The target was the mRNA interferase MazF from Nocardia.

Target sequence: MTEPAAQGELWRVRTPSGQEFSVIIVDSDAVTRLRPTVLCALVREARDVPPSLELLTVRLPGDYVIAIHELAALPKEYFVARQARLAEGSLEEVKIALRARFDL

Starting binder: NHRYKFRDYFTEPDDDDIILDPKTLAFLFLLAAGSYPRLQELKNRFKNEEEIIDFLKEEGITTSNQLADFAEELEQ

Backbone model:
């Protein structure tokens, strides 16, 4: 089983209660590799995001978005399958949204 | 308008055809359907994740590249 290793990786995670959902790693590669928990943005259906928060989302194909307003630090034990990794352009959009969220 | 194709959002698949697990492929199928109208029509015929998994298995689709190729061929 691989471990989370890089910013922009898309992972299926599973909580102890058995809930599964997809996340995008937003921590830098170094922090991701060194820490027992990893900061992630949730992947949500676009219809579940209020219009007022759309500036803090990054589009994925279909009706999905990366919700930069919903960050969670998840233990590496929850990471079950690496599903993909964001292309450079989409990752840049994530970085822009993070800067906007934190006024950086 | 869906100018961006599925491949534009994820890593470029140069020479690396990684075989993905069925649940991952089913999720990527759901994402791709948003970029491809004919794939969306096909998606709407399935009742659940298991039917998507079974369909992709029958089509021999095991990689992200194969899924993208399938979706693009449907549009032609």
């Amino acid at each position: 089983m691989t471990e989370p290793a890089a910013q922009g990786e898309l992972w299926r995670v599973r909580t102890p209660s058995g809930q599964e959902f997809s996340v995008i790693i937003v921590d830098s590669d170094a922090v991701t590799r060194l820490r027992p928990t990893v900061l992630c943005a949730l992947v949500r259906e676009a219809r579940d995001v209020p219009p007022s928060l759309e500036l803090l989302t990054v589009r994925l194909p279909g009706d999905y978005v990366i919700a930069i307003h919903e960050l969670a630090a998840l233990p590496k034990e929850y990471f079950v399958a690496r599903q993909a990794r964001l292309a450079e352009g989409s990752l840049e959009e994530v970085k822009i949204a993070l800067r906007a969220r934190f006024d950086l | 308008n869906h100018r961006y194709k599925f491949r534009d959002y994820f890593t470029e698949p140069d020479d690396d055809d990684i075989i993905l697990d069925p649940k991952t492929l089913a999720f990527l199928f759901l994402l791709a359907a948003g970029s491809y109208p004919r794939l969306q029509e096909l998606k709407n015929r399935f009742k659940n994740e298991e039917e998507i998994i079974d369909f992709l298995k029958e089509e021999g689709i095991t990689t992200s590249n194969q899924l993208a190729d399938f979706a693009e061929e449907l549009e032609q």

All structures and binding effects described here were predicted by computer, and none was measured.

The first step changed binder phenylalanine 27 to leucine in helix 1, where the ring lay against the target's Ser22 and Tyr64. Predicted binding was weaker, and the starting design remained the incumbent. The variant could not be placed reliably on the target, but leucine may have been a poor replacement for a broad aromatic face.

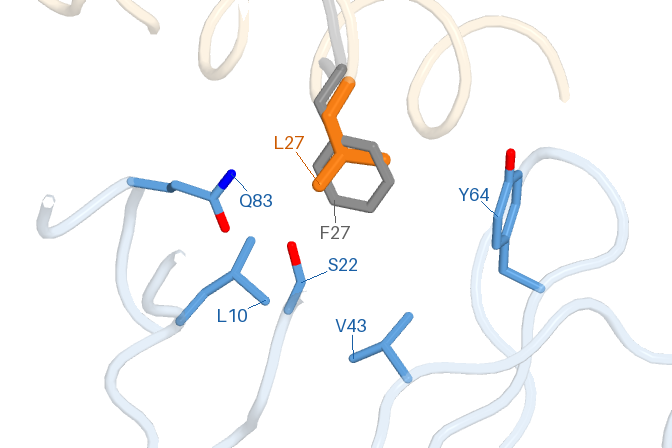
Phenylalanine 27 to leucine, with the old side chain in gray, the new one in orange and target residues, including Ser22 and Tyr64, in blue. Here and below, any dashes link polar atoms that lie close in one sampled model; the discussion ignores those that don't recur across predictions.

Next came tyrosine 9 to histidine. This binder loop residue rested on target Leu60 and Pro61 and shared a backbone hydrogen bond with Ala87. The substitution weakened predicted binding and was dropped. The modelled complex was too uncertain to show histidine's contacts, leaving the cause open.

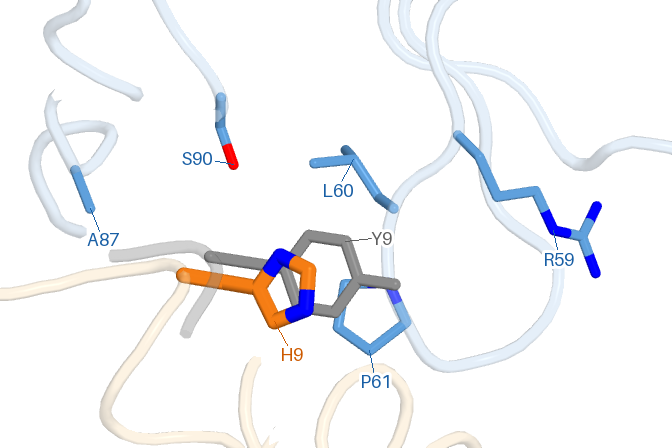
Tyrosine 9 to histidine, beside target Leu60, Pro61 and Ala87.

Step three changed glutamate 12 to alanine, at a binder loop position with no consistent target contact. Predicted binding grew stronger, making this the incumbent. Ala12 only grazed target Arg85, but binder Pro13 settled against target Arg82, Gln83 and Ala84, while binder Thr11 lost its packing on Arg85. The smaller side chain may have let the loop sit more snugly.

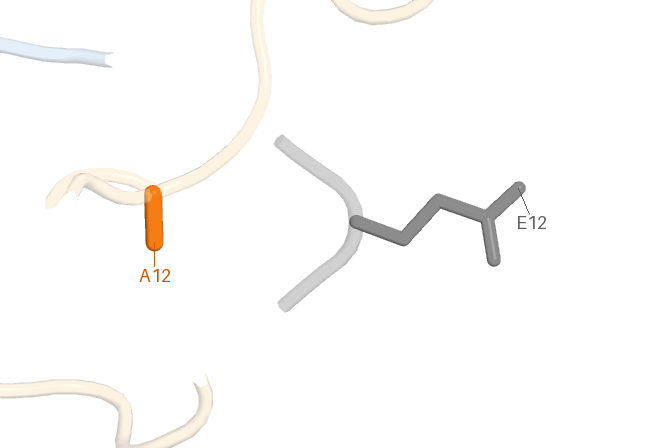
Glutamate 12 to alanine, with the old binder overlaid on the new pose and no target residue near enough to draw.

In helix 1, threonine 24 to serine altered a binder residue that hydrogen-bonded to target Arg12 and leaned on Gln83. Predicted binding hardly moved, so threonine stayed. Serine kept both interactions and added a hydrogen bond to Gln83, amid other shifts that included a salt bridge from binder Arg3 to target Glu93. With the hydroxyl preserved, threonine's methyl group seemed dispensable.

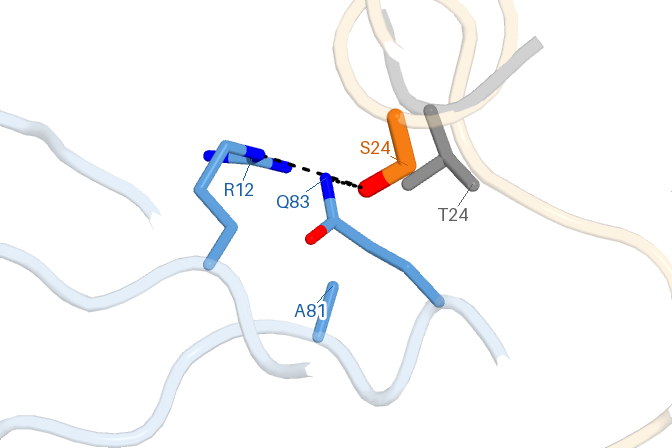
Threonine 24 to serine, with target Arg12, Ala81 and Gln83.

The fifth step took isoleucine 18 to proline, at a binder loop site that made no lasting contact with the target. Predicted binding was much stronger, and the substitution was carried forward. Proline made no such contact either, and binder Leu31 lost its packing against target Pro61, so the contacts did not explain the gain. Proline restricts the backbone and may have favored a loop shape suited to binding.

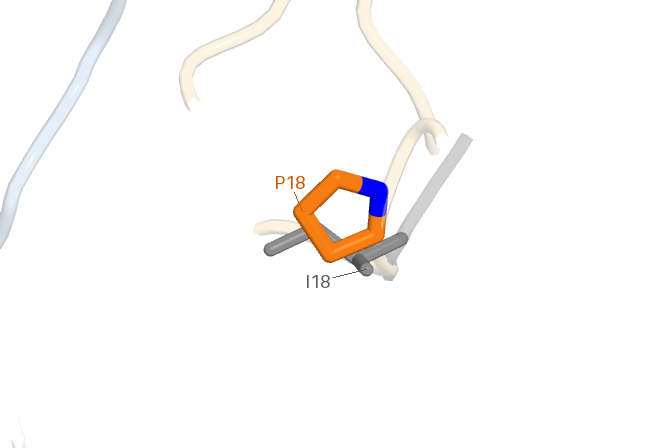
Isoleucine 18 to proline, with no target residue within drawing range.

Proline 13 to glutamine replaced the binder loop residue lying across target Arg82, Gln83 and Ala84. The variant was set aside with weaker predicted binding. Glutamine found no regular partner, and the salt bridge from binder Asp14 to target Arg82 disappeared, despite some added packing elsewhere. The compact proline ring probably both covered this patch and positioned its neighbor.

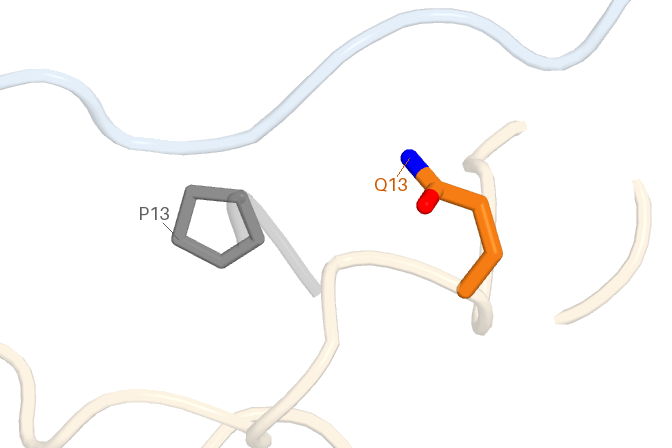
Proline 13 to glutamine, with the old binder superimposed on the new pose and no target residue close enough to show.

Step seven tried phenylalanine 27 to leucine on the incumbent carrying Ala12 and Pro18, where the ring still met target Ser22 and Tyr64. Once again predicted binding was weaker, and phenylalanine was retained. Leucine merely brushed target Leu10, Ser22, Tyr64 and Gln83, suggesting that it lacked the reach and flat surface to fill this site.

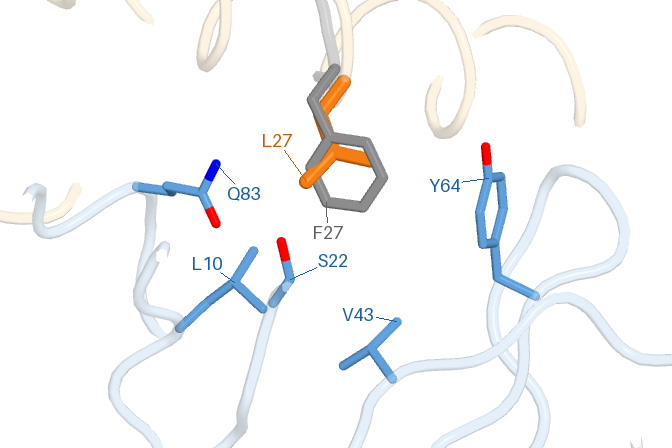
Phenylalanine 27 to leucine, among target Leu10, Ser22, Tyr64 and Gln83.

Aspartate 14 to glutamate lengthened the binder loop side chain that formed a salt bridge with target Arg82. This left predicted binding about the same and the incumbent in place. Glutamate preserved the bridge, so either acid appeared to serve. New polar contacts from binder Ala12 and Asp15 to target Arg85 brought no evident benefit.

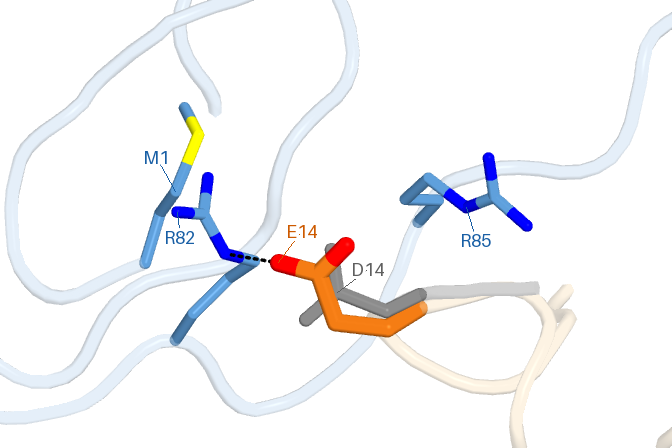
Aspartate 14 to glutamate, near target Arg82 and Arg85.

The ninth step changed leucine 31 to lysine in the binder's helix 1, where leucine pressed against target Tyr64. Much weaker predicted binding followed, and leucine stayed. No dependable arrangement of the complex emerged. A plausible cause was the cost of bringing a charged group into a largely nonpolar contact.

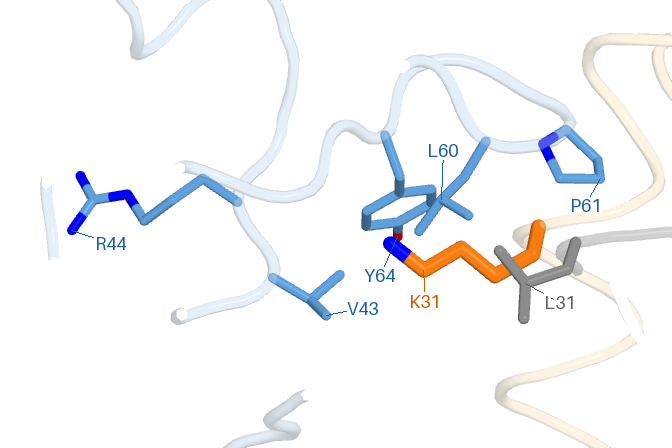
Leucine 31 to lysine, with target Val43, Arg44, Leu60, Pro61 and Tyr64.

Step ten combined tyrosine 9 to serine with phenylalanine 10 to isoleucine in the binder loop. The tyrosine had contacted target Leu60, Pro61 and Ala87, and the phenylalanine had nestled among target Leu10, Leu60, Ala84 and Leu86. Predicted binding was essentially unchanged, and neither substitution was kept. Serine retained the Pro61 contact and the backbone bond to Ala87, while isoleucine packed only against Ala84. New hydrogen bonds and a salt bridge to target Arg85, from binder Thr11, Ala12 and Asp15, may have offset the lost packing.

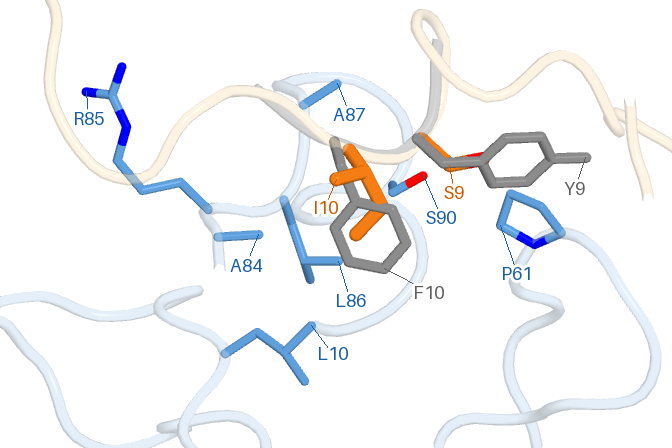
Tyrosine 9 to serine and phenylalanine 10 to isoleucine, near target Pro61, Ala84 and Ala87.

Another pair followed in the binder: leucine 30 to valine in helix 1 and serine 64 to phenylalanine in helix 4. The leucine had skimmed target Gly62 and Tyr64, and the serine had no stable contact. Together they gave stronger predicted binding, and both entered the incumbent. Valine kept the same light touch, the new phenylalanine packed against target Ala84, and binder Leu31 regained target Pro61. Added nonpolar contact was a likely reason, although neither substitution was tested alone.

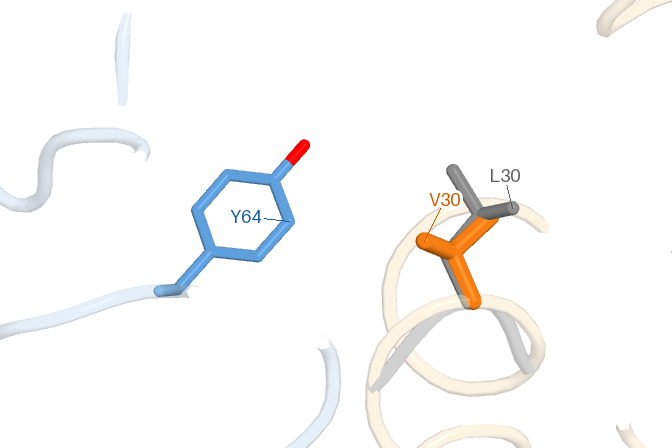
Leucine 30 to valine, beside target Tyr64.

Step twelve paired two binder loop substitutions, phenylalanine 10 to isoleucine and leucine 20 to alanine. The ring had contacted target Leu10, Leu60, Pro61, Ala84 and Leu86, while the leucine just reached Arg82 and Gln83. Predicted binding became far weaker, and the pair was discarded. Isoleucine lay against target Ala84, Arg85 and Leu86, alanine had no persistent contact, and binder Thr24 lost its hydrogen bond to target Arg12. Since isoleucine had been tolerated earlier, binder Leu20 may have been supporting the loop, but the different backgrounds prevented a firm attribution.

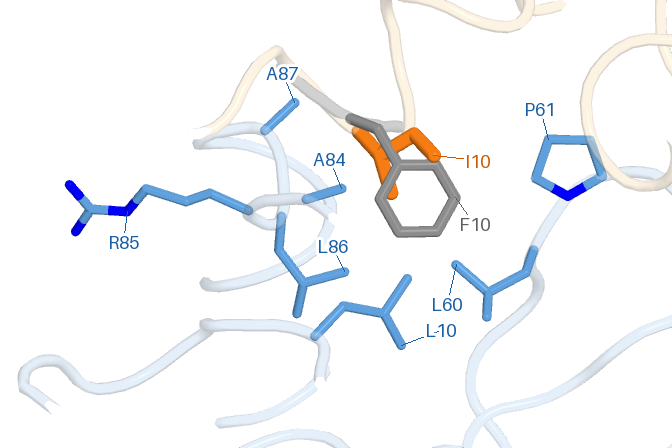
Phenylalanine 10 to isoleucine, among target Leu10, Leu60, Ala84 and Leu86.

Arginine 3 to histidine was then tried with phenylalanine 10 to leucine. In the incumbent, the loop arginine had no regular target partner, and the ring occupied the same nonpolar patch. There was little difference in predicted binding, so the incumbent stood. Histidine also lacked a partner, leucine held on to target Ala84 and Leu86, and binder Tyr9 gained contact with target Arg59. A smaller hydrophobic residue apparently sufficed in this combination.

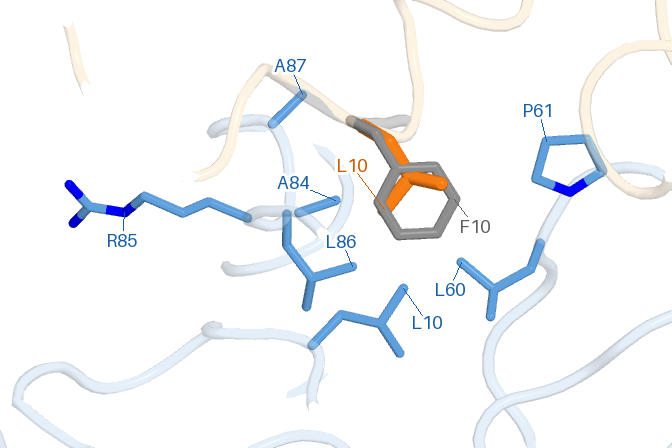
Phenylalanine 10 to leucine, with target Leu10, Leu60, Ala84 and Leu86.

Tyrosine 9 to phenylalanine removed the hydroxyl from the binder ring resting on target Leu60 and Pro61. Predicted binding held level, and tyrosine was kept. Phenylalanine reproduced the packing and the backbone bond to target Ala87, implying that the hydroxyl contributed little.

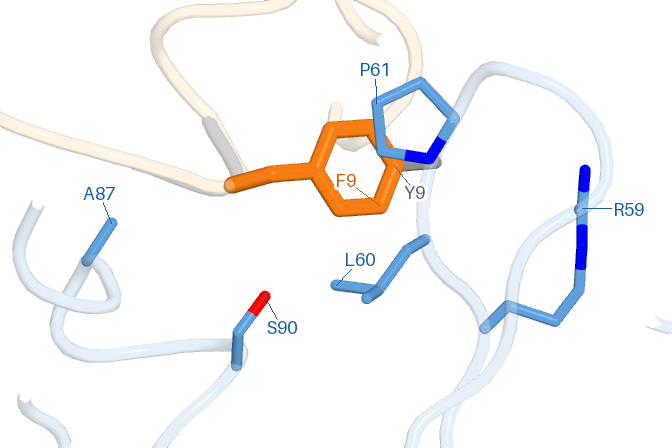
Tyrosine 9 to phenylalanine, beside target Leu60, Pro61 and Ala87.

Step fifteen joined arginine 3 to aspartate with threonine 11 to isoleucine. Of these binder loop residues, only the threonine steadily engaged the target, through a backbone hydrogen bond to Arg85 and packing against Ala87. The pair made predicted binding neither clearly stronger nor weaker and was not adopted. Aspartate found no partner, while isoleucine kept both interactions and added packing on Arg85. A bond between backbones can survive a change of side chain, which may explain the tolerance.

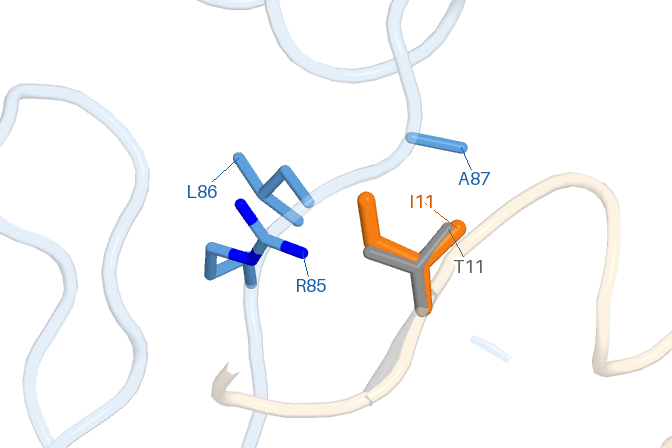
Threonine 11 to isoleucine, along target Arg85, Leu86 and Ala87.

Arginine 3 to isoleucine put a hydrophobic residue at a binder position lacking sustained target contact. Predicted binding stayed much as it was, and arginine remained. Isoleucine did not engage the target either, consistent with this position mattering little to the interface.

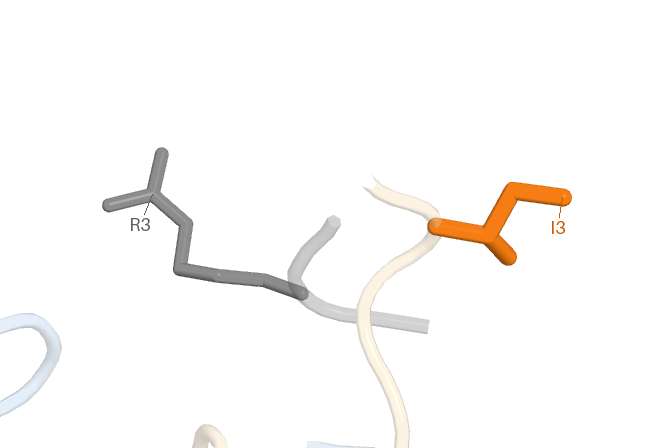
Arginine 3 to isoleucine, with the old binder overlaid on the new pose and no target residue in drawing range.

Phenylalanine 6 to serine removed a binder loop ring that lightly touched target Pro61. The result was weaker predicted binding, and the incumbent was retained. Serine made no lasting contact. So small a loss did not readily explain the outcome, and the ring may also have helped organize the loop.

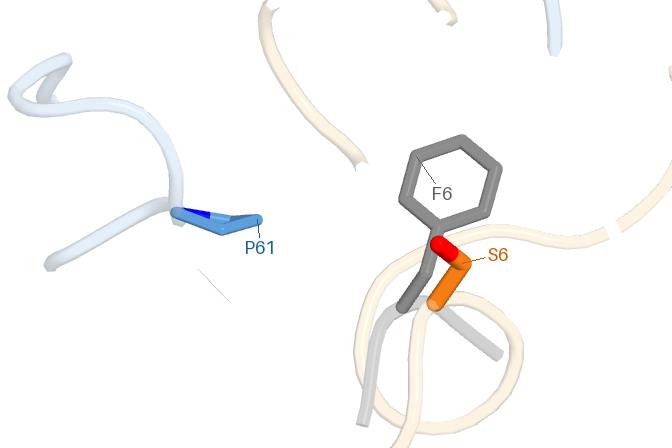
Phenylalanine 6 to serine, near target Pro61.

Leucine 28 to alanine shortened a side chain in the binder's helix 1 that made glancing contact with target Leu10, Gln83 and Ala84. Predicted binding was far weaker, so leucine stayed. Alanine no longer reached the target consistently. The effect exceeded what those light contacts suggested, perhaps because leucine filled space between the helix, the neighboring loop and the target.

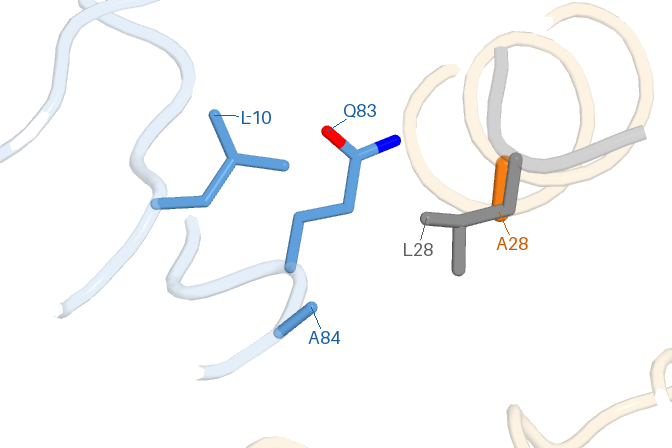
Leucine 28 to alanine, with target Leu10, Gln83 and Ala84.

The best design overall was the incumbent from step eleven, with much stronger predicted binding than the start. It carried glutamate 12 to alanine, isoleucine 18 to proline, leucine 30 to valine and serine 64 to phenylalanine.

Final binder: NHRYKFRDYFTAPDDDDPILDPKTLAFLFVLAAGSYPRLQELKNRFKNEEEIIDFLKEEGITTFNQLADFAEELEQ

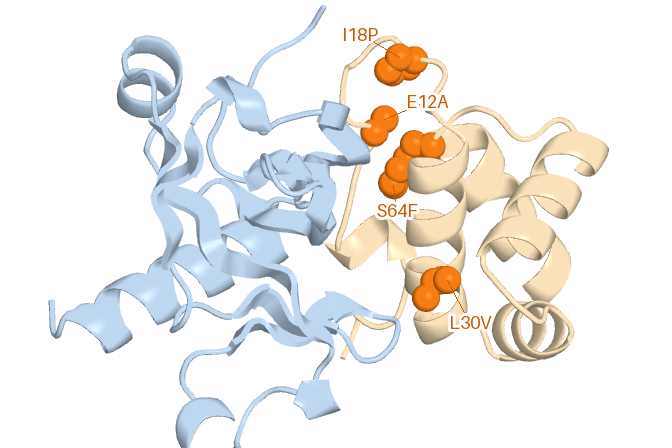
The whole final complex, with the target in pale blue, the binder in pale orange and side chains that differ from the start as orange spheres.

The predictions favored a binder that presented a hydrophobic helix face and laid a loop along target Arg82 to Ala87. On the helix, that meant aromatic Phe27 and nonpolar Leu31 against target Tyr64, with bulky Leu28 alongside. In the loop, they favored Ala12, prolines at 13 and 18, and Phe6, with a hydrophobic residue at 10 and backbone hydrogen bonds from 9 and 11. Binder Val30 and Phe64 were favored as a pair. The modelled polar contacts came from an acid at 14 facing target Arg82, binder Asp21 and a hydroxyl at 24 facing target Arg12, and binder Lys23 facing target Glu20. Binder position 3 tolerated varied side chains. The predictions argued against leucine at 27, lysine at 31, histidine at 9, glutamine at 13, small residues at 6 or 28, and isoleucine at 10 combined with alanine at 20.